Side-chain changes in a nanobody directed at YgiN

A helix-borne glutamate stands out as the charged residue in an otherwise uncharged, largely nonpolar site on the quinol monooxygenase YgiN from Actinomycetes, the target of this nanobody. Every structure and every statement about binding below comes from computation rather than measurement.

Target sequence: MPEVNVVAVIKAREGKGDELATALTGLANATHGEGGCIHYSLHRGLQDADTFVTVEKWGSQQDLEGHMAAPHMQAAISQFQSLLAGAPTIIPLGAISLDDAEKGIF

Starting nanobody: QVQLVESGGGLVQPGGSLRLSCAASRSINALYSMGWYRQAPGKERESVASHPPFEPPEYADSVKGRFTISRDNAKNTVYLQMNSLKPEDTAVYYCTTRPLWNSEPSWGQGTQVTVSS

Folding the sequences together gives this model.
């Protein structure tokens, strides 16, 4: 099964940026405990502090699906109703091979 | 893959009501888009109701004010409440779901709704 990369873009409601940062940090920390999680980093927009981006790598599509169903993910989703401005954008990705294996992968 | 099973269809007189249910084989949460489509004999399948993640439901003009989509996450079930039914609503109704991270929807096998005197 091929690895799956993911980029997710998550936007907070006006005034909820810091609360969303806290919720996403808790989710990221719990996510690192998943055996299928190869990489999971959380980023906050430099020009829009209400925008957050995760950059992720999963061992397989099945590992990604397991993450989406995990208890810590469900807990985070229950908080999102009051925190998010709208639906997250979640983009699964396949890596394209590049010449520099160190700079071209994460 | 989520498996979807619709129920609640049947024969009903014009002006009547039915409530369709769609049971999912595993947890569905607010990151799933949910929807109902229908297909009448000789016609193309059309969207009836959709409920995007964290956004209000949307409805086809022909059913606005009469149909309501809802979900019960504890039961992994999506509903379509159909009121003031008309003969034109006669169709096979299909439940669909699509998680935000997958462009391929899952479909149920459909339930027949017949509105006739």
């Amino acid at each position: 099964m091929p690895e799956v990369n993911v980029v997710a873009v998550i936007k907070a409601r006006e005034g909820k940026g810091d609360e969303l940062a806290t919720a996403l940090t808790g989710l990221a920390n719990a996510t690192h405990g998943e055996g299928g999680c190869i990489h999971y980093s959380l980023h906050r927009g430099l020009q829009d502090a209400d925008t957050f981006v995760t950059v992720e790598k999963w061992g397989s599509q099945q590992d990604l699906e397991g993450h989406m169903a995990a208890p810590h993910m469900q807990a985070a989703i229950s908080q999102f109703q009051s925190l998010l401005a709208g639906a997250p954008t979640i983009i699964p990705l396949g890596a394209i091979s590049l010449d520099d294996a160190e700079k071209g992968i994460f | 893959q989520v498996q979807l099973v619709e129920s609640g269809g049947g024969l009903v007189q014009p002006g009547g009501s039915l409530r369709l249910s769609c049971a999912a084989s595993r947890s569905i949460n607010a990151l799933y888009s949910m929807g109902w489509y229908r297909q009448a004999p000789g016609k193309e399948r059309e969207s009836v109701a959709s409920h995007p993640p964290f956004e209000p439901p949307e409805y086809a003009d022909s059913v606005k004010g009469r149909f309501t989509i809802s979900r019960d996450n504890a039961k992994n079930t999506v509903y379509l409440q159909m009121n003031s039914l008309k003969p034109e609503d006669t169709a096979v109704y299909y439940c669909t779901t699509r998680p935000l991270w997958n462009s391929e929807p899952s479909w149920g096998q459909g339930t027949q709704v017949t509105v006739s005197s």

Numbering runs sequentially along each chain, not by an antibody scheme. The glutamate is E65, and the site extends from its helical surroundings through a loop (L84 to P88) to a strand bearing I90. In the starting binder, CDR1 residue R26 forms a salt bridge with E65, while N29 and L31 rest on target I77. Binder F54 in CDR2, and L100 and W101 in CDR3, complete the interface. Each variant is built on the running best, initially this design.

(1) The P53->F, L100->T variant's affinity for the target is estimated to be far lower than that of the running best. Binder P53 originally grazes target A87, and L100 lies against target P88 and I90. Crowding by phenylalanine or the short reach of threonine could be responsible, but the variant has no reliable pose and the changes cannot be separated.

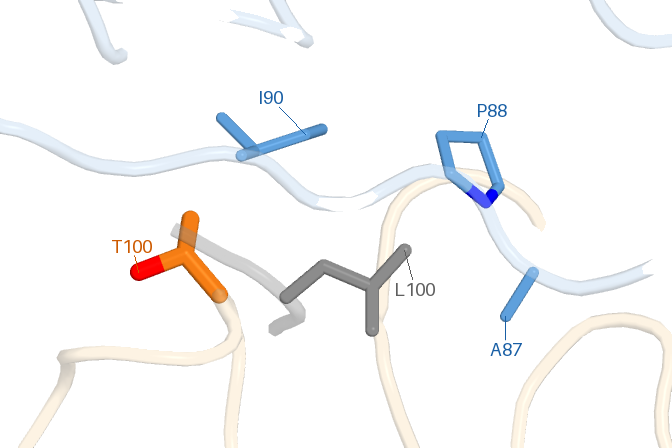
L100->T laid onto the earlier design's pose near A87, P88 and I90, with the old side chain gray, the new one orange and target residues blue. Throughout, dashed lines are the polar contacts of just the one model drawn; the text counts only contacts that most of the models share.

(2) Provided W101->L is present, the binder's hold on the target is predicted to loosen greatly. The CDR3 tryptophan hydrogen-bonds to target E65 and packs against E65, M68 and I90. Leucine is hydrophobic but lacks both the broad ring and a side-chain donor, which may explain why no dependable complex emerges.

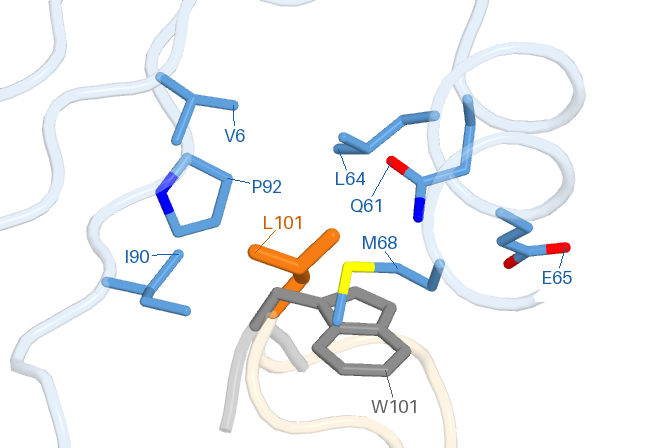
W101->L among target E65, M68 and I90.

(3) Following W101->M, the target is expected to be bound much worse than by the running best. Again the binder cannot be placed with confidence. Methionine is long and flexible, yet it offers neither the flat face nor the ring NH that tryptophan can present to target M68 and E65.

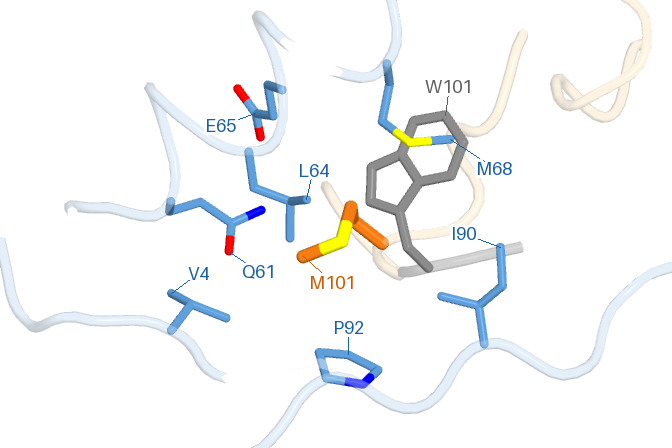
W101->M beside target E65, M68 and I90.

(4) Carrying L100->Y, the binder forms a modelled interaction that is far weaker than that of the running best. Leucine's packing on target P88 and I90 gives way to an uncertain pose. A rigid aromatic ring may be too bulky where the target's loop meets its strand.

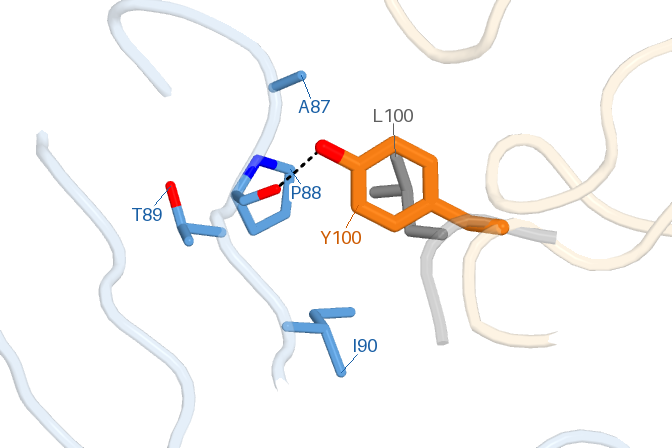
L100->Y near target P88, T89 and I90.

(5) Engagement of the target by the L100->D variant wanes in the prediction. Aspartate still touches target I90 but loses P88, and binder R26 gives up its salt bridge to E65. Binder E55 gains contact with target A87, and W101 and N102 gain hydrogen bonds to target Q61, but these apparently do not repay placing a charge against nonpolar surface.

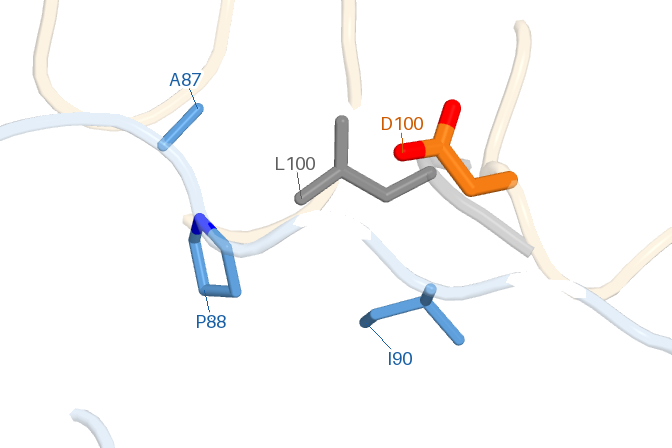
L100->D with target A87, P88 and I90.

(6) The L100->Q variant's affinity is estimated to be close to that of the running best, and leucine is retained. Glutamine keeps the packing on target I90 and hydrogen-bonds to the backbone of P88 and I90. Elsewhere, bonds form to target Q61 and E65, while binder F54 leaves A87. A neutral side chain of moderate length can apparently trade some packing for backbone bonds.

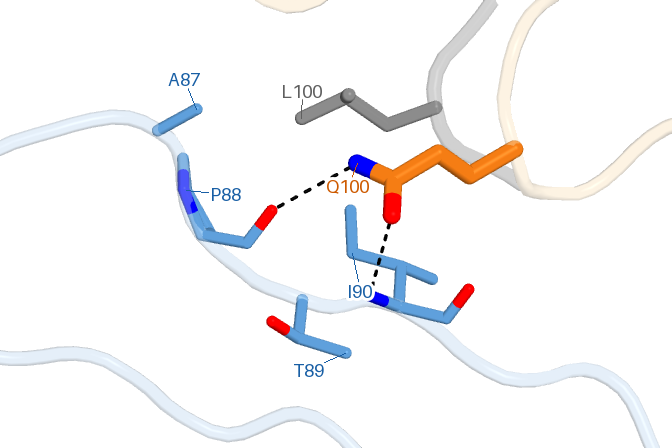
L100->Q alongside target P88, T89 and I90.

(7) With N29->Y and L100->S present, the binder's hold is predicted to loosen sharply. Binder N29 previously rests on target I77, and L100 on P88 and I90, whereas the variant finds no trustworthy placement. Tyrosine adds bulk against a helix and serine removes nonpolar surface; either or both could be costly.

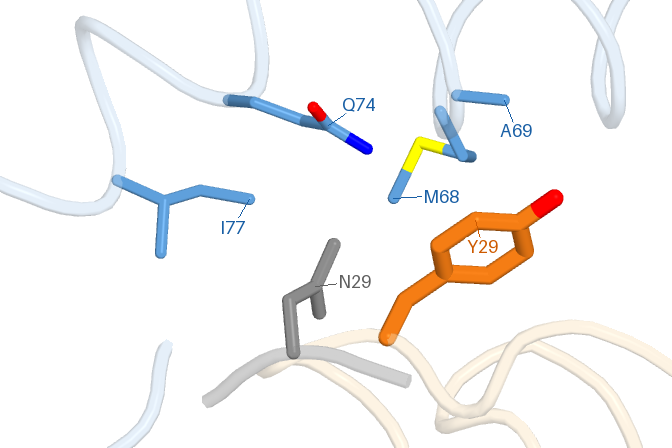
N29->Y near target M68, Q74 and I77.

(8) Following P53->L and L100->K, the target is expected to be bound far worse than by the running best. The pair removes a backbone-restraining proline beside target A87 and puts a charge where leucine covered P88 and I90. The resulting pose is unreliable, and neither change can be singled out.

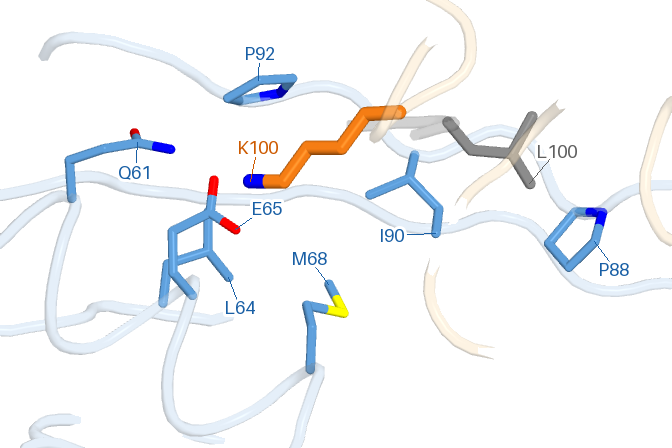
L100->K laid onto the earlier design's pose, with target E65, M68, P88 and I90.

(9) Carrying W101->H, the binder forms a computed interaction much weaker than that of the running best, with no well-defined pose. Histidine is aromatic and could donate a hydrogen bond, but its small ring probably cannot span target E65, M68 and I90. Together with leucine and methionine, it suggests that tryptophan's size and shape matter.

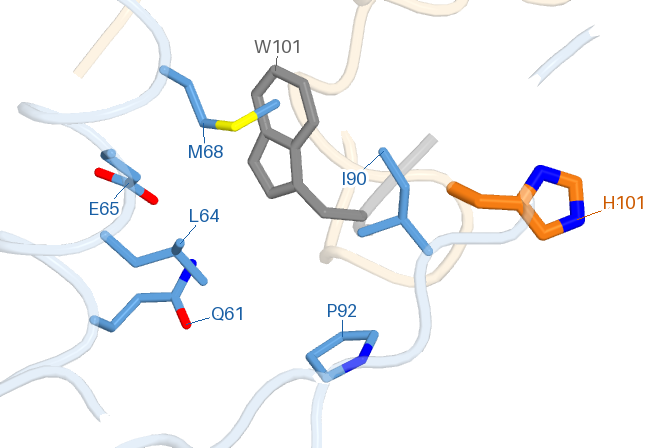
W101->H among target E65, M68 and I90.

(10) Predicted engagement of the target by the N102->R variant intensifies, and the change is carried forward. The CDR3 asparagine has no steady contact, whereas arginine reaches target E65 and forms a salt bridge. Binder R26 loses its own bridge to that glutamate, so the ion pair is relocated, and the contacts alone do not establish why this helps.

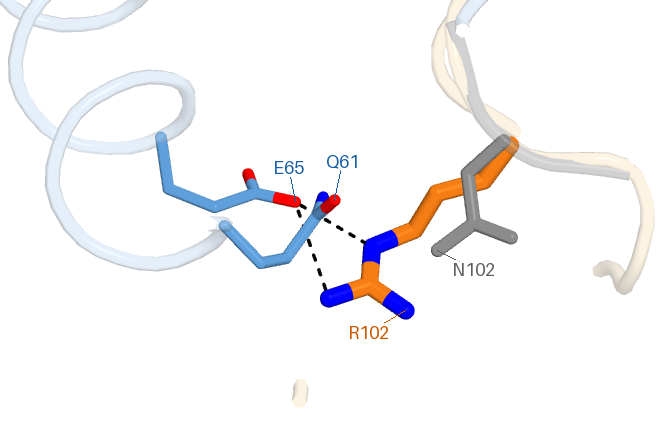
N102->R near target Q61 and E65.

(11) The A30->G variant's affinity is estimated to be higher than that of the running best, which it replaces. The CDR1 alanine skims target I77 and Q81, and glycine only I77. Nearby, binder L31 exchanges target P88 for M73, F54 gains I77, and L100 gains A87. Removing the methyl group may give the loop room or flexibility to settle against the helices.

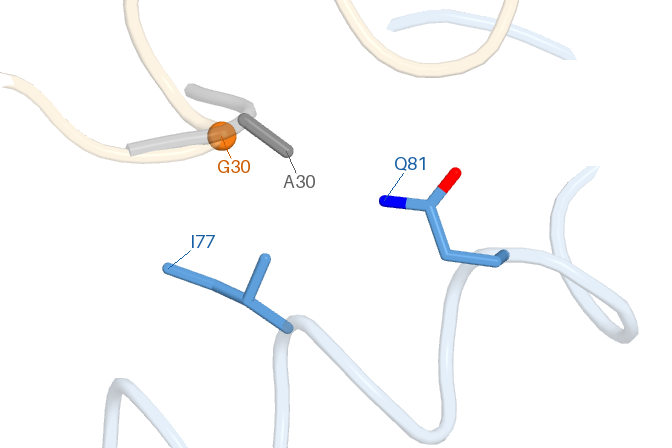
A30->G next to target I77 and Q81.

(12) Provided G30->F is present, the binder's hold is expected to loosen. Phenylalanine makes a new contact with target Q81, but binder N29 swaps its hydrogen bond to the M68 backbone for one to Q74, and L31 moves from M73 back to P88. As with alanine, a side chain here seems to keep its neighbours from their favored positions.

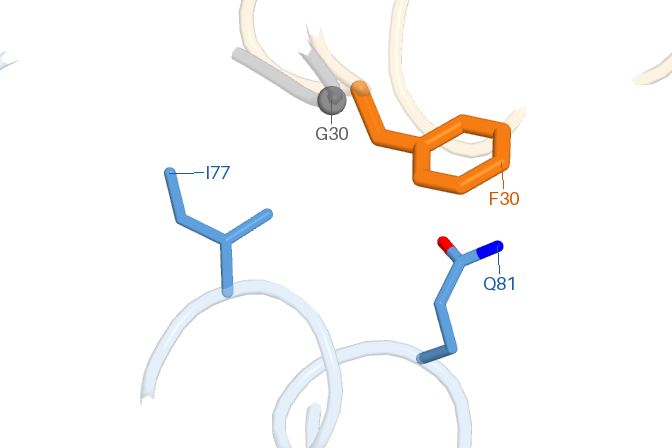
G30->F beside target I77 and Q81.

(13) Following P53->K, the target is predicted to be bound much worse than by the running best. Proline by now packs against target A87, while lysine merely brushes A87 and I77. Binder N29, L31 and E55 also lose their contacts with target M68, M73 and G86, respectively. Such widespread losses suggest that proline holds CDR2 in a shape that seats the whole binder.

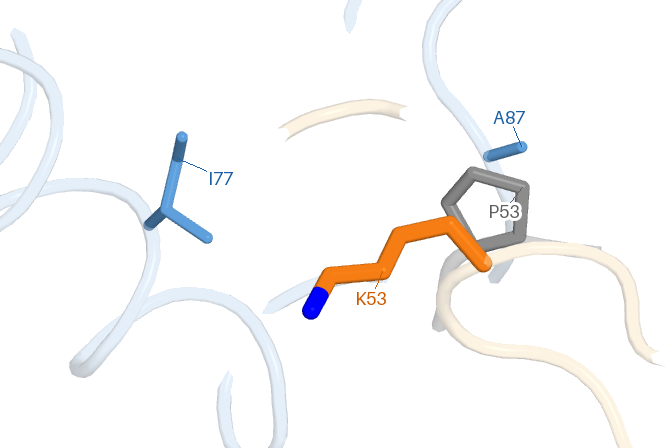
P53->K near target I77 and A87.

(14) Carrying F54->I, the binder forms a modelled interaction weaker than that of the running best. Phenylalanine lies among target I77, F80, Q81, L84, G86 and P88. Isoleucine retains F80, L84 and G86, adds A87 and bonds to Q81 through its backbone, but misses I77 and P88. The smaller, branched side chain probably fills this hollow between helix and loop less completely.

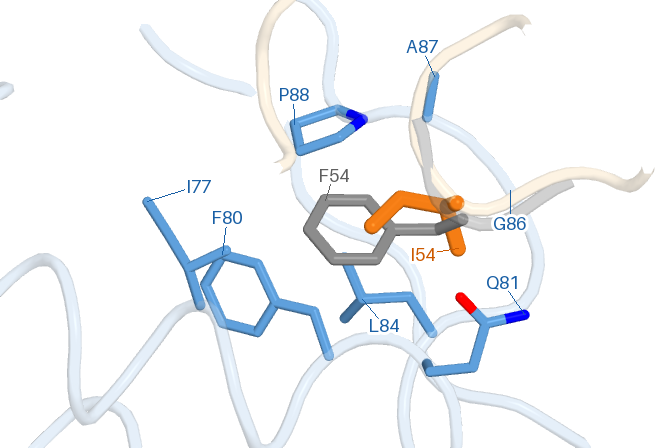
F54->I among target I77, F80, Q81, L84 and P88.

(15) Computed engagement by the R102->N variant persists essentially unchanged, and arginine stays. The reversion removes the salt bridge with target E65 and leaves asparagine without a lasting partner. Arginine's earlier advantage is thus not reproduced with binder G30 in place, which cautions against treating the bridge as essential.

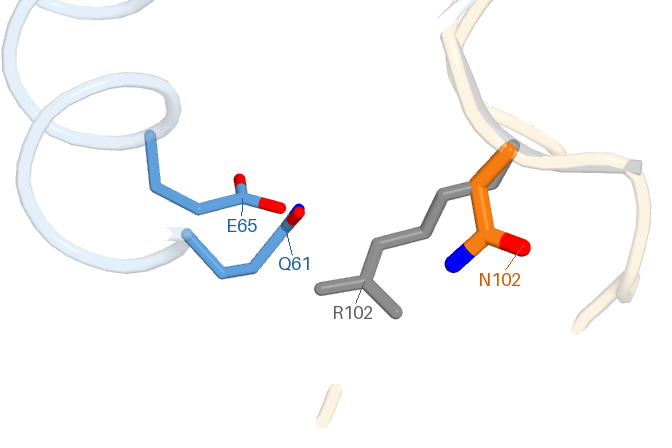
R102->N near target Q61 and E65.

(16) The F54->K variant's affinity is estimated to be far lower than that of the running best. Lysine hydrogen-bonds to the backbone of target Q81 and L84, but abandons the packing on I77, F80 and P88 and approaches the like charge of target R13. Binder N29 also loses its bond to M68. Poorer filling and repulsion plausibly combine to make this costlier than isoleucine.

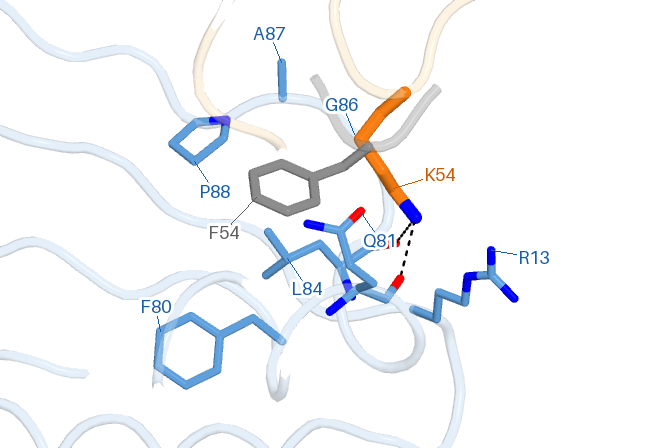
F54->K with target R13, F80, Q81 and L84.

(17) With P52->L and R102->Y present, the binder's hold is predicted to tighten, and both changes are kept. In CDR2, leucine lightly touches target A87, where P52 had no steady contact, while neighbouring P53 stops packing on it. Tyrosine replaces arginine's salt bridge with a hydrogen bond to target E65. Neither change is tested alone, so the gain belongs to the pair.

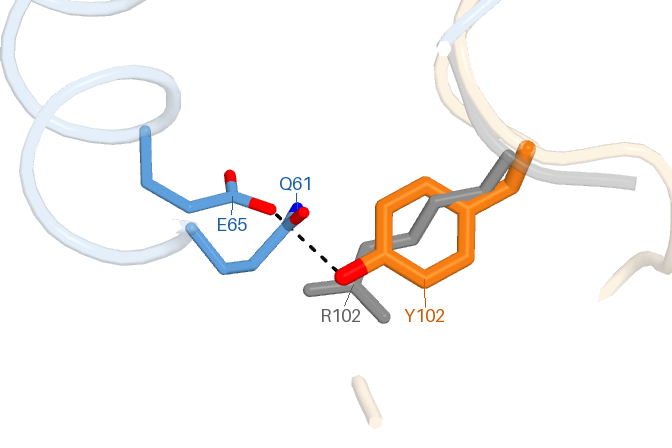
R102->Y beside target Q61 and E65.

This last variant is the best overall. It differs from the start by A30->G, P52->L and N102->Y, and has a confidently modelled interface and far stronger predicted binding.

Final nanobody: QVQLVESGGGLVQPGGSLRLSCAASRSINGLYSMGWYRQAPGKERESVASHLPFEPPEYADSVKGRFTISRDNAKNTVYLQMNSLKPEDTAVYYCTTRPLWYSEPSWGQGTQVTVSS

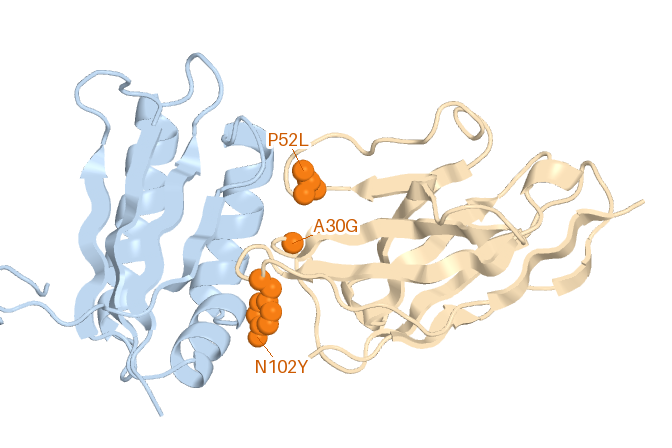
The final complex, with the target pale blue, the binder pale orange and side chains that differ from the start as orange spheres.

For this target, the predictions favor large aromatic residues at two binder positions. Tryptophan at 101 covers target M68 and I90 while bonding to E65, and phenylalanine at 54 fills the hollow lined by target I77, F80, L84 and P88. Binder position 100 suits a medium-sized neutral side chain, leucine or glutamine, against target P88 and I90. In CDR1, glycine is preferred at 30, with N29 bonding to the target's M68 backbone and L31 resting on M73 and I77. In CDR2, binder P53 and E55 hydrogen-bond to the backbone of target A87. Position 102 can engage target E65 without a charge, as tyrosine does in the company of binder L52. The predictions disfavor smaller residues at binder positions 54 and 101, lysine at 53 or 54, aspartate or tyrosine at 100, and bulk at 30.